Antibody mutations at the surface of a glutathione S-transferase

The target was a glutathione S-transferase from Actinomycetes, possibly a single domain of it: MTELLHLTEPGLWEAALAAGVYEGSTRGRTLAEEGFIHCSLPEQLEAVAALVYGDHPGPLVVLVIDTELVDVPIRYEAPAPGAPEYPHLYGPLPTSAVVEVRPWAAA

The starting binder was an antibody Fv: VH: QVQLVQSGAEVKKPGASVKVSCKAFGYTFTHSEIHWVRQAPGQGLEWVGWINNNTGNINYAQKFQGRVTMTRDTSISTAYMELSRLRSDDTAVYYCARAHGIEGAFAIWGQGTMVTVSS VL: DIQMTQSPSSVSASVGDRVTIACRASESVGLLLNWYQQRPGKAPQLLIYAASNLLSGVPSRFSGSGSGTDFTLTINSLQPEDFATYYCQQAKSSRSTFGGGTKLEIK

Binder residues carry H: for the heavy chain or L: for the light, and target residues have no prefix. Numbering is sequential along each chain. All structures and binding outcomes here were computed, not measured.

The site included a helix bearing A32, E33 and E34, a hydrophobic helical patch at L51 and V52, strand residues R75, E77 and H88, and a loop through P79, A80 and P81. The third heavy-chain binding loop, CDR-H3, reached from E77 to L51, while CDR-H1 met R75, CDR-H2 met E33 and CDR-L1 lay against L51.

Trial 1 combined N to Y at position H:57, I to P at H:102 and A to D at H:107. In CDR-H2, H:N57 had grazed A32 and E33. In CDR-H3, H:I102 had touched T26, H38, L51 and V52, and H:A107 had touched A80. The combination was predicted to improve binding greatly and was kept. H:Y57 lay against A32 and E33, hydrogen bonding to the latter, and nearby H:T55 gained a hydrogen bond to the A32 backbone. H:P102 retained only T26 and H38, while H:D107 added P81, which H:I108 lost. A broader aromatic surface or a stiffer loop may have helped, but no single mutation could be credited.

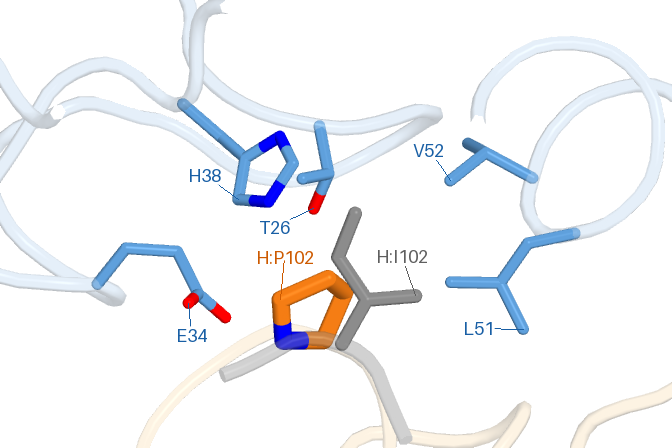
I to P at H:102, with the old side chain gray, the new one orange, and target T26, H38, L51 and V52 blue. In every panel, a dashed line is a polar contact in that particular model; only those that persist from model to model count as bonds in the text.

Trial 2 changed H to N at position H:31 in CDR-H1, where histidine had rested on R75 and Y90 and hydrogen bonded to R75 and E77. This was predicted to impair binding severely. The complex could not be modelled reliably, but asparagine may have been too small to cover R75 and Y90.

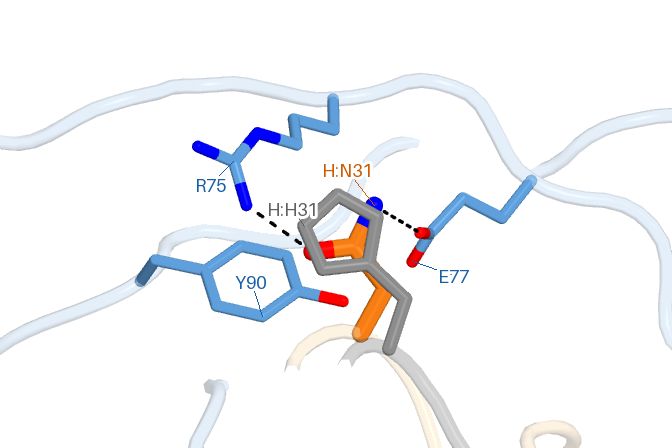
H to N at H:31, near target R75, E77 and Y90.

Trial 3 made W to P at position H:50, R to V at H:98 and S to K at L:93. H:W50 had touched E33, H:R98 had no persistent target contact, and L:S93 in CDR-L3 had a backbone hydrogen bond with R29. A large impairment of binding was predicted, with no dependable placement of the antibody. Proline might have distorted CDR-H2, though the mutations were not separated.

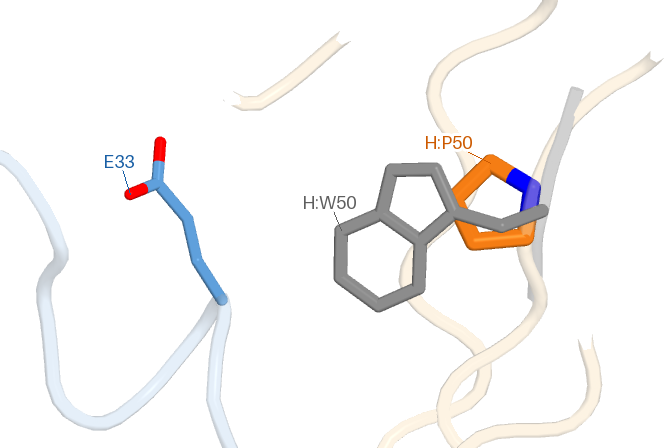
W to P at H:50, beside target E33.

Trial 4 changed A to L at position H:105, a CDR-H3 residue without lasting target contact. The mutation was predicted to improve binding and was carried forward. Leucine reached P79 and A80, probably burying nonpolar loop surface that alanine was too short to cover.

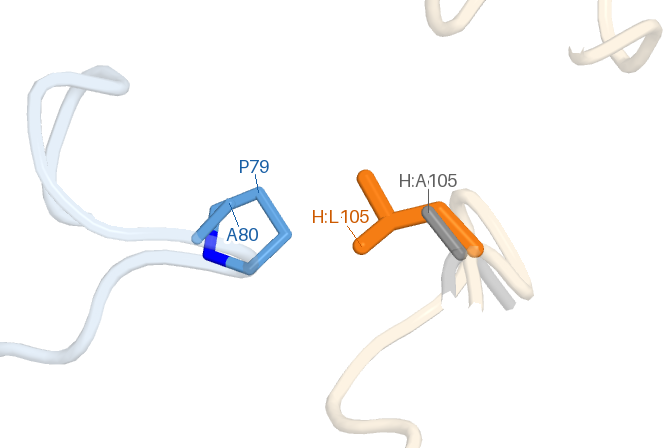
A to L at H:105, with target P79 and A80.

Trial 5 brought together N to D at position H:54, Y to L at H:57 and L to V at L:32. H:N54 had brushed G35 and Y90, H:Y57 had engaged A32 and E33, and L:L32 had touched L51. The set was predicted to impair binding sharply, and no trustworthy complex emerged. Losing tyrosine's hydrogen bond or adding negative charge near an acidic helix could have contributed.

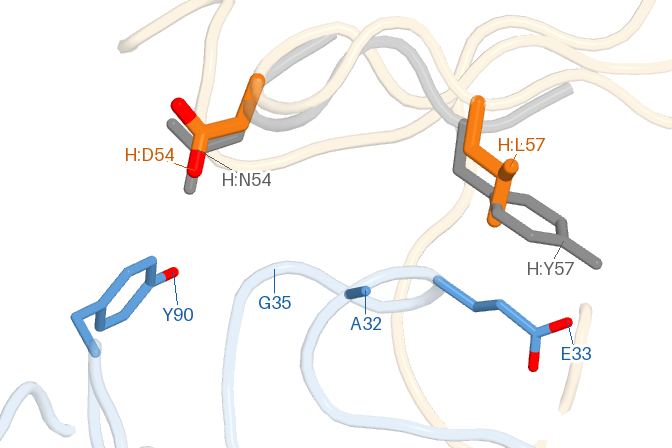
Y to L at H:57 and N to D at H:54, with target A32, E33, G35 and Y90.

Trial 6 made T to Q at position H:55, G to R at L:30 and S to T at L:94. H:T55 had hydrogen bonded to the A32 backbone, while L:G30 had skimmed D55 and L:S94 had skimmed R29. Together they were predicted to impair binding greatly. The resulting arrangement was too uncertain to reveal new contacts or a cause.

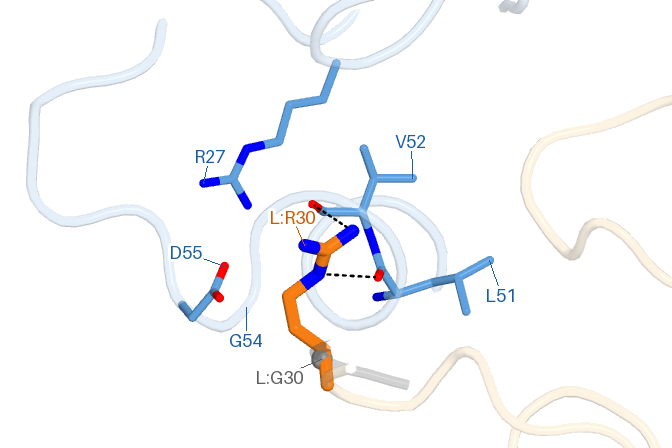
G to R at L:30, among target R27, L51, V52, G54 and D55.

Trial 7 changed P to L at position H:102, where proline had sat against T26 and H38. This was predicted to impair binding. Leucine kept those contacts and added L51 and V52, much like the original isoleucine, so contacts alone did not explain the result. Proline restricts the backbone and may have held CDR-H3 in a favorable shape.

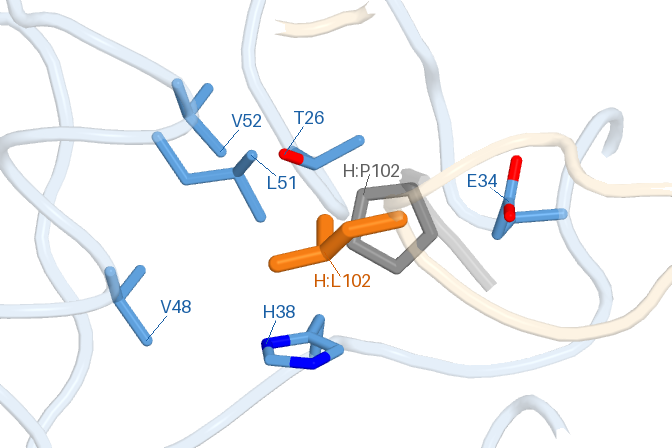
P to L at H:102, with target T26, H38, L51 and V52.

Trial 8 changed H to Y at position H:31, replacing a ring that had touched R75 and Y90 and hydrogen bonded to R75. Predicted binding was about the same, and histidine stayed. Tyrosine preserved the packing without the hydrogen bond, suggesting that covering this surface mattered more.

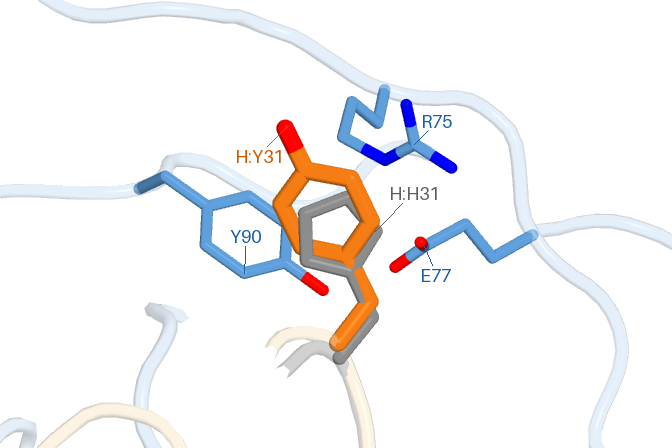
H to Y at H:31, beside target R75, E77 and Y90.

Trial 9 replaced the same histidine against R75 and Y90, this time with H to R at position H:31. Little change in binding was predicted, and the mutation was not kept. Arginine retained the packing and formed a salt bridge with E77, perhaps offset by repulsion from R75. Histidine, tyrosine and arginine all offered more bulk than asparagine, a plausible reason they were tolerated.

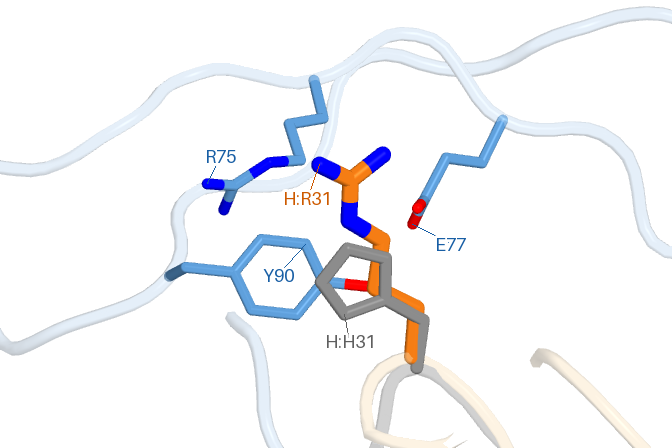
H to R at H:31, beside target R75, E77 and Y90.

Trial 10 changed H to F at position H:100 in CDR-H3. Histidine had nestled against F36, E77 and H88, hydrogen bonding to E77 and H88. The swap was predicted to impair binding severely. Phenylalanine kept the packing and added A78, but its ring has no nitrogen with which to make those hydrogen bonds. It probably left polar target groups covered and without partners.

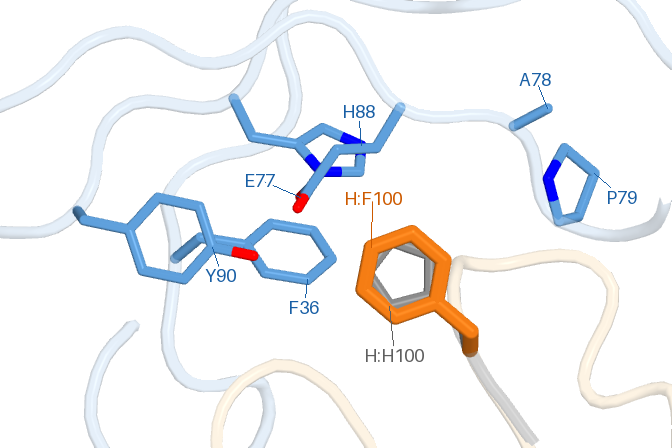
H to F at H:100, among target F36, E77, A78 and H88.

Trial 11 changed G to V at position L:30 in CDR-L1, where glycine had only grazed D55. Binding was predicted to improve, and this became the best design so far. Valine settled against L51, V52 and G54, and L:L32 gained V52, although L:K92 lost a salt bridge with D55. Better coverage of the hydrophobic patch apparently outweighed that loss.

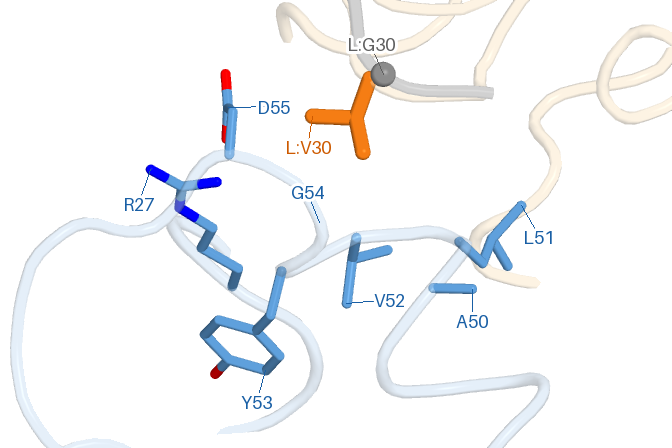
G to V at L:30, with target L51, V52, G54 and D55.

Trial 12 changed S to G at position L:94 in CDR-L3, which had lightly touched R29 and E33. This left predicted binding essentially unchanged and was not retained. Glycine made no steady contact, while elsewhere H:H31 gained a hydrogen bond to E77. The serine side chain seemed to contribute little.

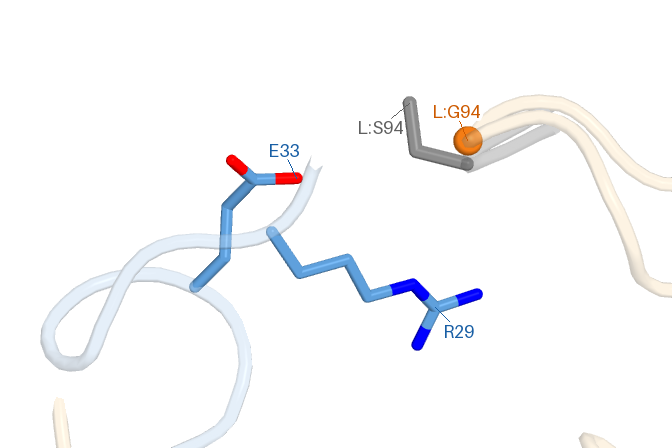
S to G at L:94, near target R29 and E33.

Trial 13 combined H to Y at position H:31, L to I at L:32 and S to T at L:93. H:H31 had met R75 and Y90, L:L32 had met L51 and V52, and L:S93 had a backbone hydrogen bond with R29. Predicted binding held level, and the set was not adopted. Each replacement kept those partners, which probably explained the tolerance, though tyrosine lacked the hydrogen bond to R75. Elsewhere, H:P102 gained L51 and H:Y57 lost A32.

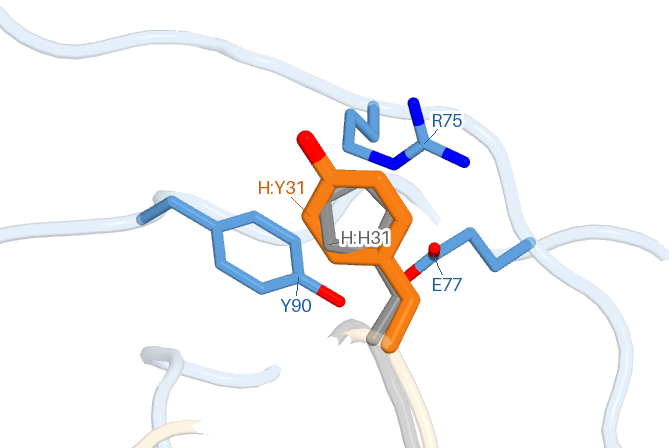
H to Y at H:31, with target R75, E77 and Y90.

Trial 14 changed L to N at position L:55 in CDR-L2, at the fringe of A80 and P81. No appreciable change in binding was predicted, so leucine remained. Asparagine made equally faint contact, and L:Y49 lost A83, suggesting that this edge contributed little.

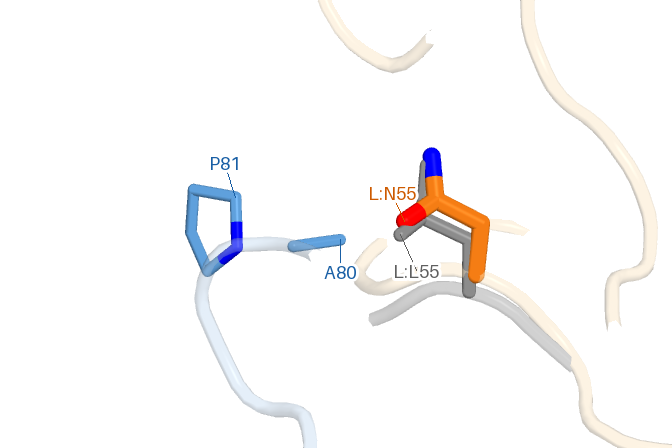
L to N at L:55, near target A80 and P81.

Trial 15 made P to L at position H:102, V to G at L:30 and S to D at L:94. Proline had touched T26 and H38, valine had covered L51, V52 and G54, and serine had brushed R29 and E33. The combination was predicted to impair binding greatly. H:L102 added L51 and V52, and salt bridges joined L:D94 to R29 and L:K92 to D55. However, L:G30 merely skimmed D55, L:L32 lost V52, H:W50 lost E33 and H:Y57 lost A32. Trials 7 and 11 pointed to the removal of proline and valine as likely causes, leaving aspartate's own effect unknown.

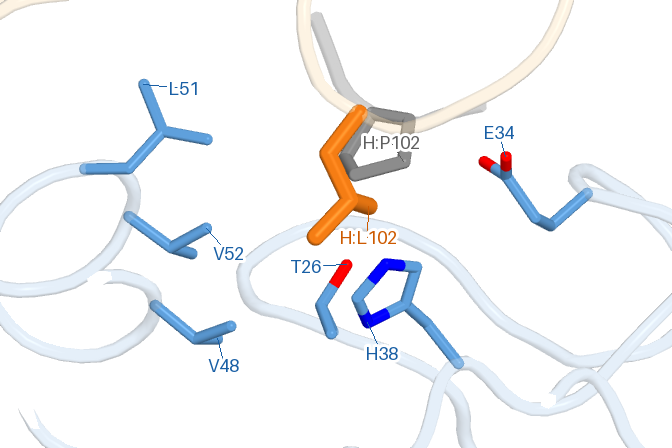
P to L at H:102, among target T26, H38, L51 and V52.

Trial 16 changed L to Q at position L:31 in CDR-L1, which had rested on A50 and L51. Binding was predicted to stay much the same, and leucine was retained. Glutamine kept those contacts, perhaps through its nonpolar stem, and a new hydrogen bond between its backbone and that of L51 brought no evident benefit.

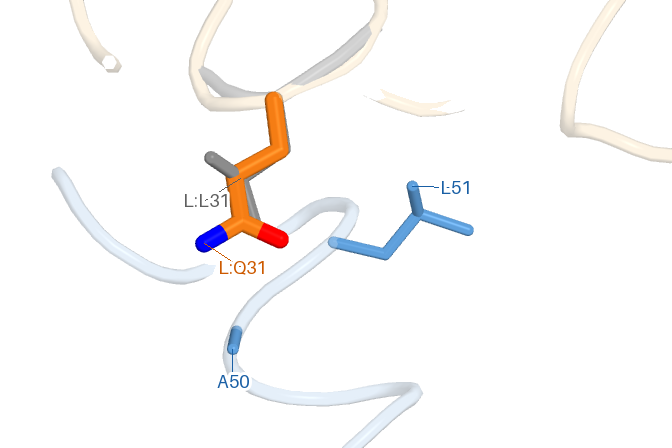
L to Q at L:31, beside target A50 and L51.

Trial 17 changed S to E at position L:93, the site of a backbone hydrogen bond with R29. The predicted effect on binding was negligible, and serine stayed. Glutamate only grazed R29 and formed no salt bridge, a reminder that nearby opposite charges need not pair.

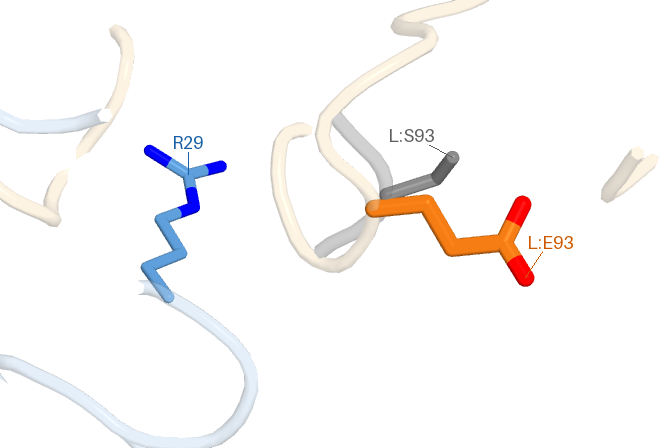
S to E at L:93, near target R29.

Trial 18 changed S to K at position L:94, where serine had made glancing contact with R29 and E33. Predicted binding hardly moved, so the best design so far stood. Lysine lay against E33 and formed a salt bridge with it, but H:W50 lost E33 and H:Y57 lost A32. The gains and losses may have cancelled.

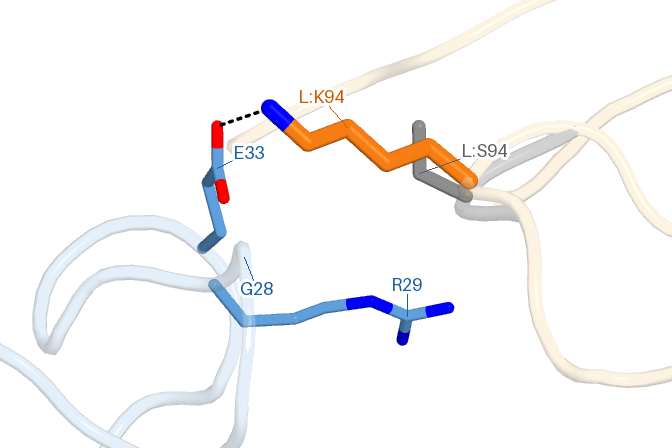
S to K at L:94, with target G28, R29 and E33.

The overall best design came from trial 11 and carried H:Y57, H:P102, H:L105, H:D107 and L:V30. Its interface was modelled with confidence, and together these mutations were predicted to improve binding greatly over the start. Its sequence was: VH: QVQLVQSGAEVKKPGASVKVSCKAFGYTFTHSEIHWVRQAPGQGLEWVGWINNNTGYINYAQKFQGRVTMTRDTSISTAYMELSRLRSDDTAVYYCARAHGPEGLFDIWGQGTMVTVSS VL: DIQMTQSPSSVSASVGDRVTIACRASESVVLLLNWYQQRPGKAPQLLIYAASNLLSGVPSRFSGSGSGTDFTLTINSLQPEDFATYYCQQAKSSRSTFGGGTKLEIK

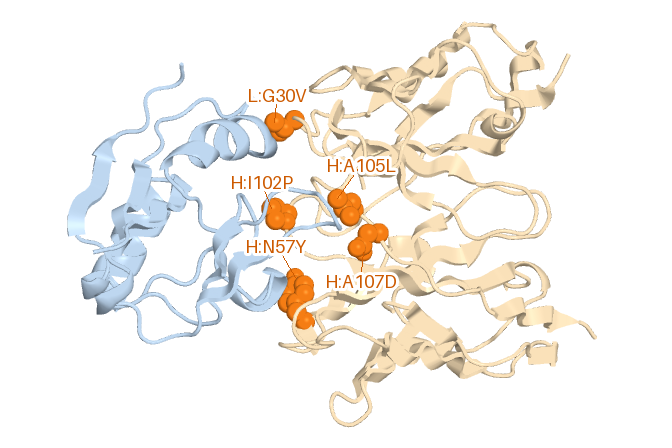
The final complex, with the target pale blue, the binder pale orange and side chains that differ from the start as orange spheres.

For this target, the predictions favored a CDR-H3 with histidine at H:100 to hydrogen bond with E77 and H88, proline at H:102 against T26 and H38, and leucine at H:105 over P79 and A80. They favored nonpolar cover for L51 and V52, from valine at L:30 and leucine or isoleucine at L:32, and a large side chain at H:31 across R75 and Y90. H:W50, H:N52, H:T55 and H:Y57 held the helix from A32 to E34, although their individual contributions were not isolated.

The predictions argued against phenylalanine at H:100, leucine at H:102, asparagine at H:31 and glycine at L:30. They were indifferent to the single mutations tried at L:31, L:55, L:93 and L:94, and no trial that added a salt bridge improved predicted binding. The favored approach was to cover nearby nonpolar surface while preserving the hydrogen bonds of H:H100.